Engineer: The target is a bacterial ABM domain-containing protein: MNIIVAGYLSIKAGKRDEFINASLEAVSQARKHPDCEDFSVSADPIDQNRVNIFEKWKSRASLDVFRAEGPDNGSFALIDAFHVAEYEIGTFCHKES

The starting binder is this nanobody, numbered sequentially along its chain: EVQLLESGGGEVQPGGSLRLSCAASGFDLDIDYSSWYRQAPGKQREWVSHISPDDRLNYAESVKGRFTISRDNAKNTLYLQMSSLRAEDTAVYYCARFDVGNRFLPAVWGQGTLVTVKP

The predicted pose of the binder on its target:
Amino acid sequence: MNIIVAGYLSIKAGKRDEFINASLEAVSQARKHPDCEDFSVSADPIDQNRVNIFEKWKSRASLDVFRAEGPDNGSFALIDAFHVAEYEIGTFCHKES
Amino acid sequence: EVQLLESGGGEVQPGGSLRLSCAASGFDLDIDYSSWYRQAPGKQREWVSHISPDDRLNYAESVKGRFTISRDNAKNTLYLQMSSLRAEDTAVYYCARFDVGNRFLPAVWGQGTLVTVKP
């Protein structure tokens, strides 16, 4: 079952660049993971305190392994609010590869 | 075994107050971010509030000034004091814990406690 994690974070005023810089290693590692189909942490072009989140994983197991591996780098302290959700995507059409 | 157990939900009139409790077992609440989420019927689960290991508090805009998060480390219990309740606060309330690692959502969730604010 594919998992999408999507939404946005509100970041402390003046700290968005610091937050994004602190997330670069995690984004790079996620994109190298064979079960990660997409991973982005992006500055919002309208709201200067908003960071948009998108992740797509082939399975919950792969997502859970990735989430457990990261060190605490202090970026959590920069987040004022969470507006992120998980979505399980059902299979509608099979395309075997 | 890591568990979170919410209590204190119930029915209340608009403008009323409730205090939710969340007993944690298998870990200490002061290690990671502890949070409250809620899910109204037909809606996605949404973040309400969190408290950091060093007691920094944040609240969703819709609850600021009405809800207070707190933690009692001796009882290993998280609280949400809710006041000035409105019909739109009706939801199942979950306590939840972020773990270390690469996450934008909590790793551990309780079963939830229902709060109903009568219209």

Analyst: All structures and outcomes here are computed predictions, not measurements.

Engineer: The first design combines Asn102Met and Arg103Lys in the binder's CDR3. Asn102 only grazes the target, while Arg103 rests against the like-charged target Arg67. What happens?

Analyst: Predicted binding is about the same, so the starting sequence remains the working design. Met102 packs against target Phe19, Ser23 and Ala26. Lys103 meets target Phe66 and Arg67 and hydrogen-bonds to the backbone of Glu69. Together, these contacts bring no net advantage.

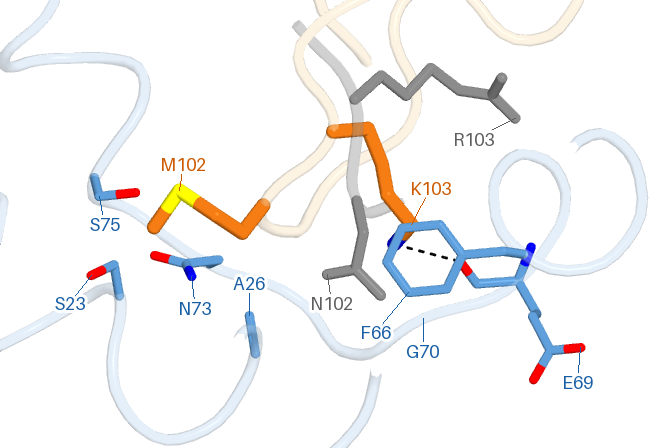
Asn102Met and Arg103Lys, with old side chains in gray, new ones in orange, and target residues including Ser23, Ala26 and Phe66 in blue. The close-ups each come from a single predicted structure, whose polar contacts are dashed; the discussion ignores those that don't recur across predictions.

Engineer: Binder Phe104, also in CDR3, sits against target Leu9, Val41, Ile53 and Val84. What does Phe104Gly do?

Analyst: Predicted affinity decreases sharply, and no reliable bound arrangement emerges. Those target residues form a hydrophobic patch on the strands, and glycine has no side chain to cover it, so the binder probably loses an anchor.

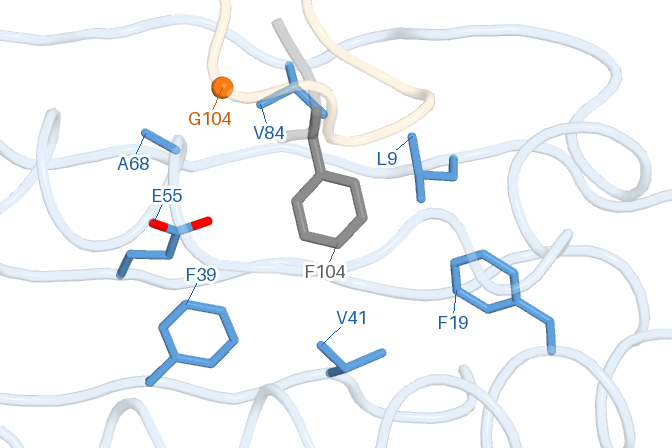
Phe104Gly laid onto the earlier design's pose, among target Leu9, Phe19, Phe39, Val41 and Val84.

Engineer: What about Phe98Arg? That CDR3 ring contacts target Phe76 and Phe82.

Analyst: It is predicted to impair binding severely. The binder cannot be placed with confidence, so the arginine's contacts are unknown. A charged group is likely a poor substitute for a ring nestled between nonpolar side chains.

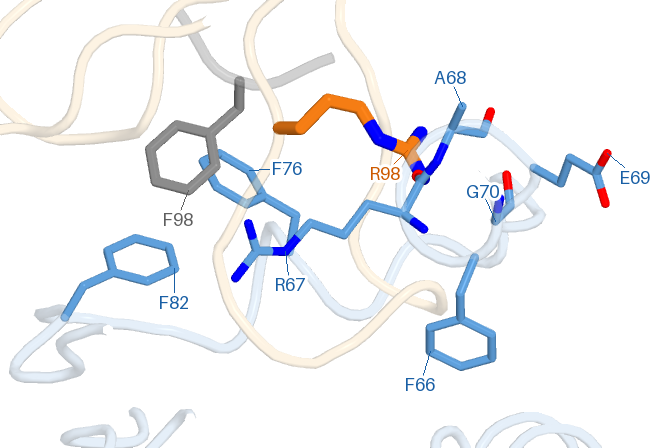
Phe98Arg, with target Phe76, Phe82 and the stretch from Phe66 to Gly70.

Engineer: In CDR2, Arg56 hydrogen-bonds to the backbone of target Ala77. How does Arg56Phe fare?

Analyst: Predicted binding is much weaker, with no dependable pose. Phenylalanine's side chain cannot donate that hydrogen bond, which may contribute, though it need not explain the whole loss.

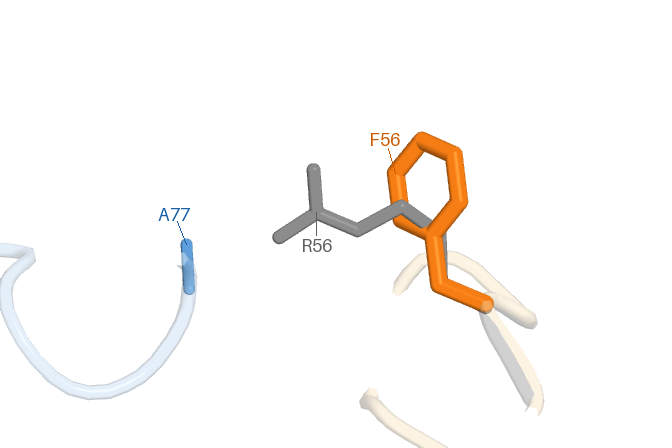
Arg56Phe overlaid on the earlier design's pose beside target Ala77.

Engineer: Ser52, in the same binder loop, has no consistent contact with the target. What comes of Ser52Gly?

Analyst: Predicted affinity increases, and this becomes the working design. Gly52 makes no lasting contact either, but binder Asp99 now packs against target Arg67. Glycine's backbone freedom might let the binder settle differently; the local contacts offer no explanation.

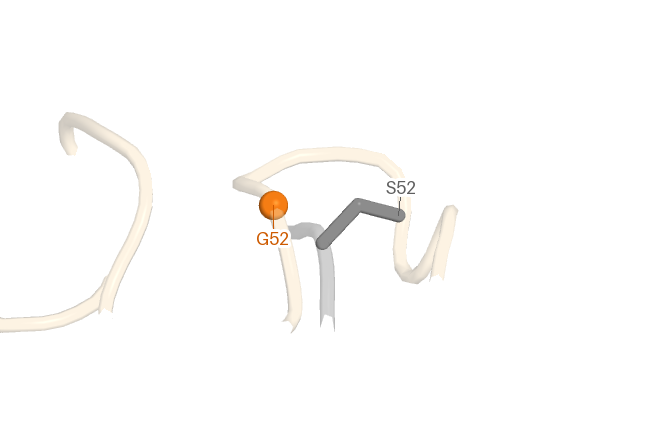
Ser52Gly, with no target residue near enough to be drawn.

Engineer: Next, Val100Leu comes with Phe104Gly. Binder Val100 brushes target Arg67 and the nearby loop, while Phe104 covers the hydrophobic patch, now including target Phe39. What is the result?

Analyst: The pair is predicted to diminish binding greatly, leaving the binder's placement uncertain. Removing the Phe104 ring already does that alone, so all we learn about Leu100 is that it does not compensate.

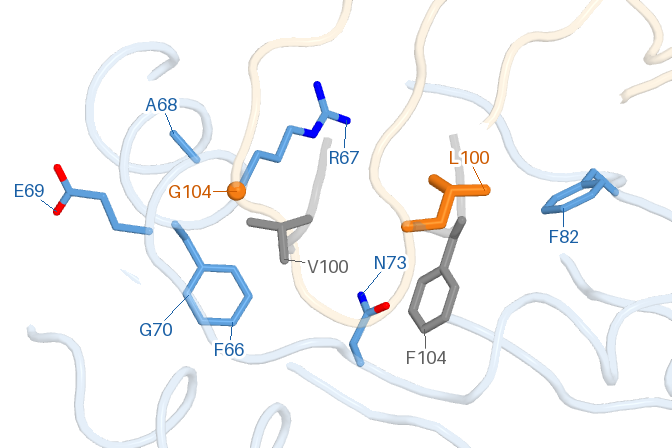
Val100Leu and Phe104Gly on the earlier design's pose, with target residues including Phe66, Arg67, Asn73 and Phe82.

Engineer: Binder Gly101 forms a backbone-to-backbone hydrogen bond with target Arg67. What does Gly101Val give?

Analyst: Weaker predicted binding. Val101 leans on target Gly70, but the backbone bond is gone, as is the contact between binder Asp99 and target Arg67. A side chain here may keep CDR3 from adopting the shape that pairs the backbones.

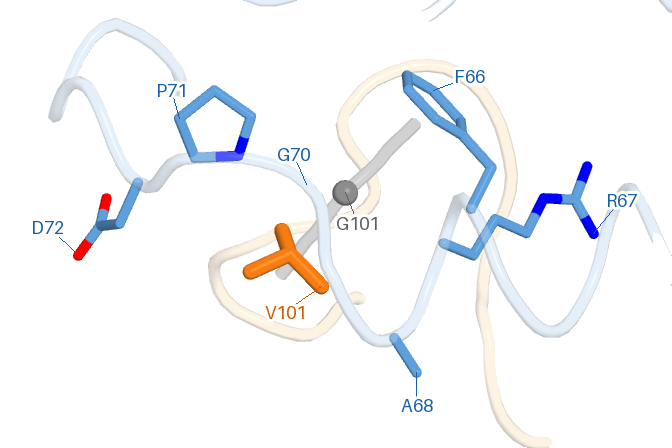
Gly101Val near target Arg67, Gly70, Pro71 and Asp72.

Engineer: In the working design, Arg56 lies against target Ala77. What happens with Arg56Asn?

Analyst: That is predicted to improve binding, so Asn56 joins Gly52 in the working design. The asparagine only skims target Ala77, while binder Arg103 gains a contact with target Asn73. A short polar side chain may be easier to accommodate here, although such light contact hardly explains the gain.

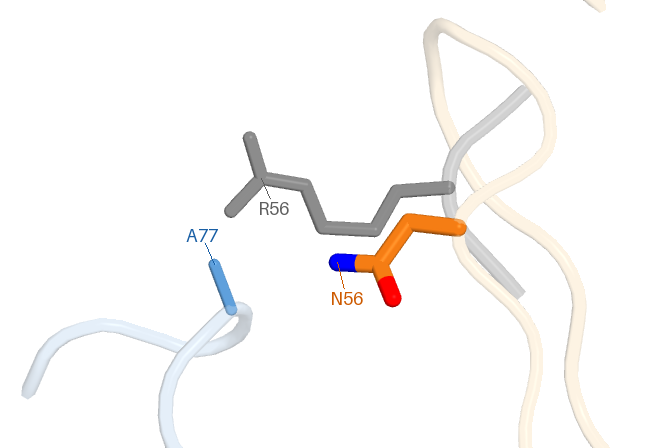
Arg56Asn next to target Ala77.

Engineer: Phe98Ile puts a branched aliphatic group where the binder's ring meets target Phe76 and Phe82. How does it compare?

Analyst: Predicted affinity decreases steeply. Ile98 keeps target Phe76 but loses Phe82. Other packing disappears too: binder His50 with target Phe76, binder Asn58 with target Asp80, and binder Arg103 with target Asn73. Hydrophobicity alone seems insufficient without the ring's reach and flat face.

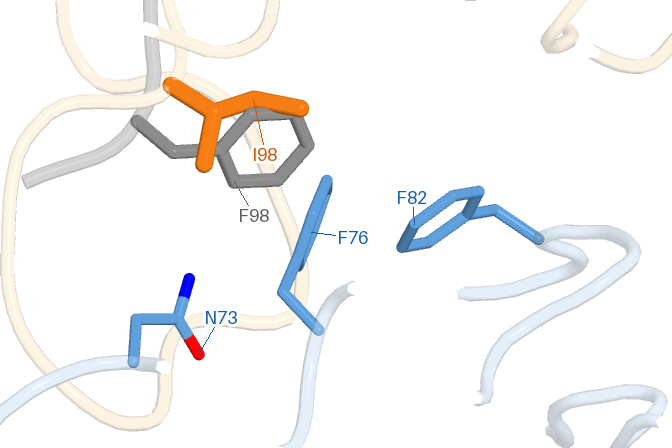
Phe98Ile with target Asn73, Phe76 and Phe82.

Engineer: And Phe104Gly with both Gly52 and Asn56 in place? The ring still contacts target Leu9, Phe39, Val41, Ile53 and Val84.

Analyst: Predicted binding is again far weaker, and no convincing complex forms. The CDR2 mutations apparently do not relieve the dependence on this hydrophobic anchor.

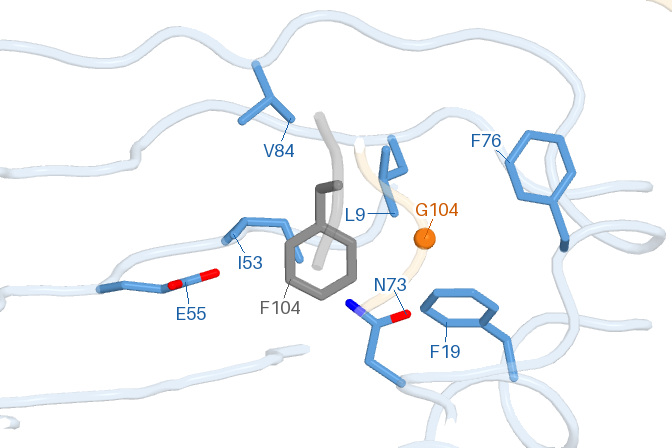
Phe104Gly superimposed on the earlier design's pose, with target residues including Leu9, Phe19, Ile53 and Val84.

Engineer: Another design pairs His50Trp with Arg103Tyr. His50, in CDR2, touches target Phe76 and Phe82, and binder Arg103 touches target Asn73. What follows?

Analyst: A large decrease in predicted affinity. Trp50 retains both target rings and adds Ala77, Tyr103 contacts target Ala26 instead of Asn73, and binder Asn58 stops packing against target Asp80. The bulky replacements may shift the fit, but their effects cannot be separated.

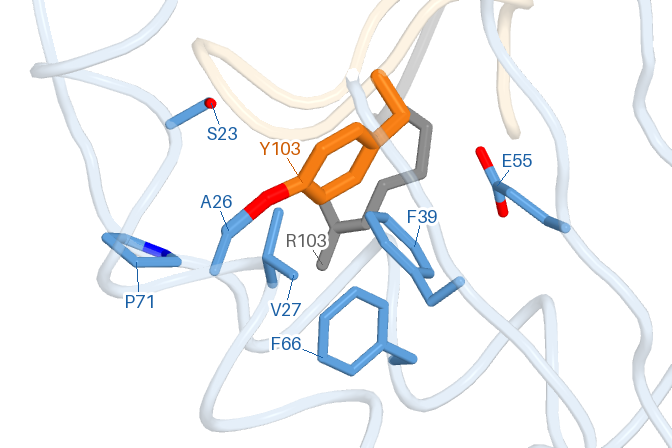
Arg103Tyr with target residues including Ser23, Ala26, Phe39 and Phe66.

Engineer: How about Tyr33Asp with Asn56Phe? Tyr33, in CDR1, rests on target Phe76, and binder Asn56 lightly touches target Ala77.

Analyst: Together they are predicted to impair binding. Asp33 still meets target Phe76, Phe56 reaches target Lys12, Phe76 and Ala77, and binder Phe104 adds target Phe19. A carboxylate beside a nonpolar ring may cost more than the added packing returns, though Phe56 is also unfavorable in an earlier design and either mutation could be responsible.

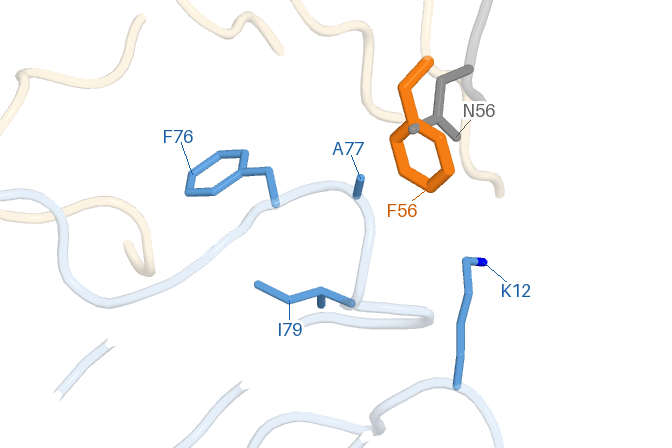
Asn56Phe among target Lys12, Phe76, Ala77 and Ile79.

Engineer: His50Val and Arg103Met replace the histidine on target Phe76 and Phe82 and the arginine on target Asn73. Where does that design land?

Analyst: Its predicted binding is weaker than the working design's. Val50 keeps both aromatic partners, and Met103 lies against target Phe76. Each mutation removes polar groups, which may matter, but neither is isolated here.

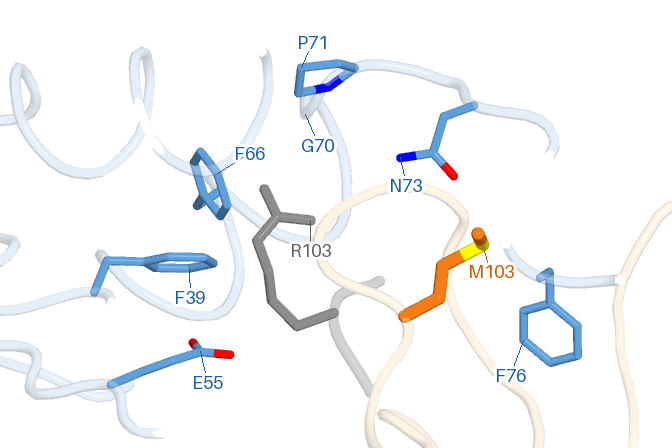
Arg103Met with target residues including Phe66, Pro71, Asn73 and Phe76.

Engineer: Returning to the binder's Phe98, which spans target Phe76 and Phe82, what does Phe98Val do?

Analyst: It is predicted to diminish binding greatly. Like isoleucine, Val98 reaches target Phe76 but not Phe82. In the binder's framework, Gln44 loses its hydrogen bond to target Tyr87 and picks up Ala85, while binder Arg103 trades target Asn73 for Arg67. A short branched side chain probably cannot bridge the two target rings, and the effect seems to spread across the interface.

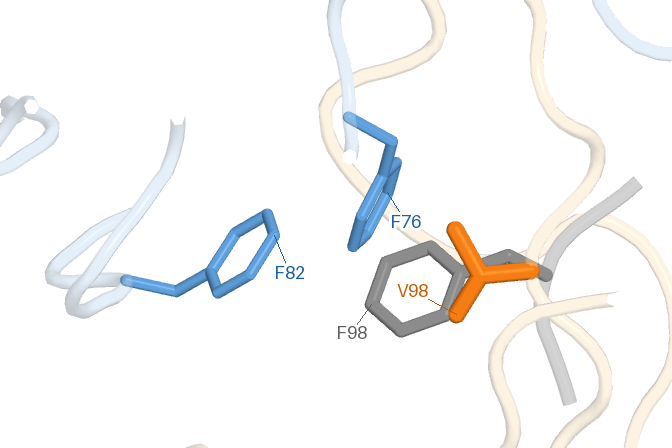
Phe98Val beside target Phe76 and Phe82.

Engineer: Asn56Lys and Asn58Tyr both fall in CDR2. Asn56 skims target Ala77, while Asn58 hydrogen-bonds to the backbone of target Ile79 and rests against Asp80. How does the pair do?

Analyst: Predicted binding is far weaker. Lys56 finds no consistent partner, Tyr58 only brushes target Lys12, Ala77 and Ile79, and binder Arg103 leaves target Asn73. Losing the close polar fit of Asn58 is a plausible cause, but the longer, charged Lys56 may share the blame.

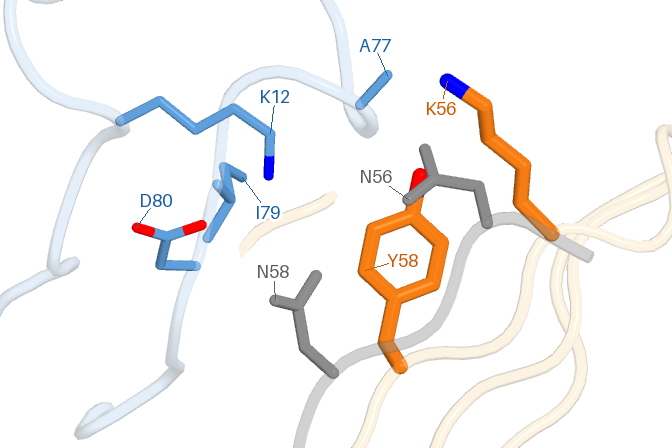
Asn56Lys and Asn58Tyr with target Lys12, Ala77, Ile79 and Asp80.

Engineer: Binder Arg103 lies against target Asn73 in the working design. What about Arg103Gln on its own?

Analyst: Predicted affinity decreases. Gln103 makes only glancing contact with target Asn73 and Phe76. Glutamine is polar but shorter and uncharged, so length or positive charge may count. That would fit the design containing Lys103 holding level and those with Met103 or Tyr103 falling behind, though each of those carries a second mutation.

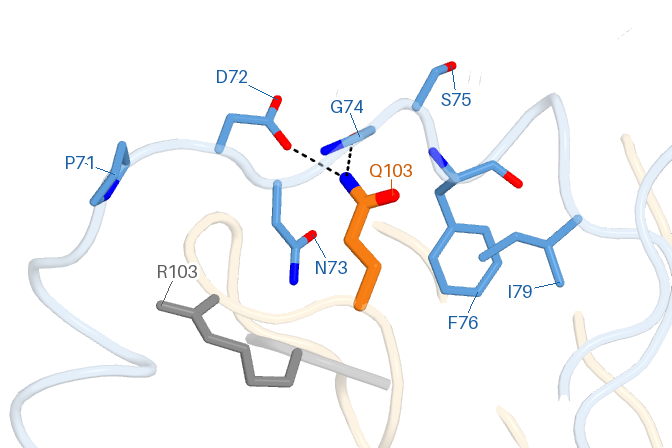
Arg103Gln near target residues including Pro71, Asp72, Asn73 and Phe76.

Engineer: What happens when Gly101His comes with Asn102Lys? In CDR3, Gly101 pairs its backbone with that of target Arg67, and Asn102 just grazes the same residue.

Analyst: The combination is predicted to impair binding. His101 loses the backbone bond and sits loosely by target Asp72, Asn73 and Gly74. Lys102 packs against target Gly70 and hydrogen-bonds to its backbone, while the lysine's own backbone bonds to target Asn73. Binder Phe104 gains target Phe19, but binder His50 loses both target rings and binder Arg103 loses target Asn73. As with valine, a side chain at position 101 may reshape the loop, although the lysine could also contribute.

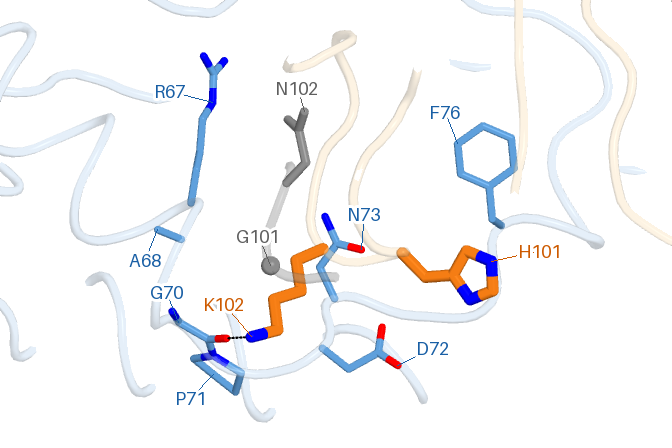
Gly101His and Asn102Lys with target residues including Arg67, Gly70, Asp72 and Asn73.

Engineer: In CDR1, neither Asp28 nor Leu29 makes a lasting contact with the target. What do Asp28Thr and Leu29Asp give?

Analyst: They are predicted to boost binding, and both enter the working design. Neither new residue touches the target consistently. Elsewhere, binder His50 gains a hydrogen bond to the backbone of target Ile79, and binder Asn56 settles against target Ala77 and bonds to its backbone, while binder Arg103 gives up target Asn73. A change in the shape of CDR1 might help seat CDR2, but the contacts do not show how, or which mutation matters.

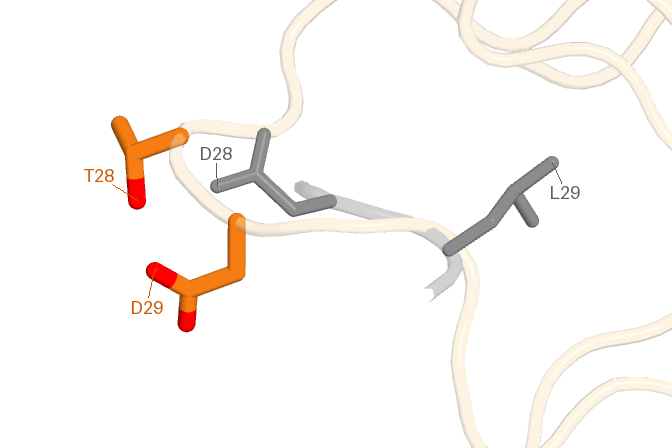
Asp28Thr and Leu29Asp, with the old binder laid onto the new pose and no target residue close enough to be drawn.

Engineer: Ala107, toward the end of CDR3, makes only faint contact with target Arg67. How does Ala107Gln compare?

Analyst: Predicted affinity decreases sharply. Gln107 still only brushes target Arg67. Binder His50 loses its bond to target Ile79, however, and packing is lost between binder Asn56 and target Ala77 and between binder Asp99 and target Arg67. The larger side chain may disturb CDR3 and shift the binder, since its own contact does not explain the loss.

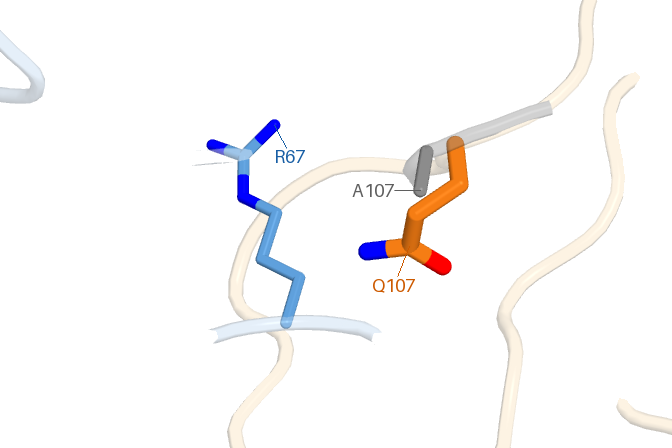
Ala107Gln beside target Arg67.

Engineer: Which design is best overall?

Analyst: The working design carrying Asp28Thr, Leu29Asp, Ser52Gly and Arg56Asn. Its predicted binding is far stronger than the starting nanobody's, and its interface is modelled with confidence. Its sequence is: EVQLLESGGGEVQPGGSLRLSCAASGFTDDIDYSSWYRQAPGKQREWVSHIGPDDNLNYAESVKGRFTISRDNAKNTLYLQMSSLRAEDTAVYYCARFDVGNRFLPAVWGQGTLVTVKP

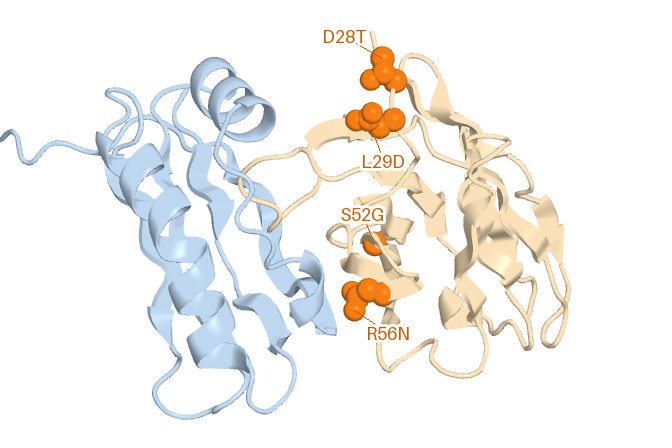
The whole final complex, with the target in pale blue, the binder in pale orange, and side chains that differ from the start as orange spheres.

Engineer: What does this target want from a binder?

Analyst: The predictions favor two aromatic anchors in CDR3. In the final design, binder Phe104 covers target Leu9, Phe19, Phe39, Val41 and Ile53, and binder Phe98 bridges target Phe76 and Phe82. The binder's Tyr33, Trp47 and His50 add packing around those two target rings, and its Leu105 lies along target Val84, Ala85 and Glu86.

Around that core, they favor compact polar side chains in CDR2, where His50, Asn56 and Asn58 hydrogen-bond to the target backbone at Ile79, Ala77 and Asp80, respectively. In CDR3 they favor Gly101, whose backbone pairs with target Arg67, and a long positive side chain at 103, where arginine forms a salt bridge with target Asp72 in the final model. Binder Gly52 and the Thr28 and Asp29 pair appear to help indirectly.

They disfavor stripping the ring from binder position 104, putting a charged or branched aliphatic residue at 98, and adding bulk at 101 or 107. Designs that replace the asparagines at 56 or 58 with larger residues also fare poorly. Extra contacts at a mutated position do not by themselves raise predicted affinity, so each mutation is best judged by what happens across the whole interface.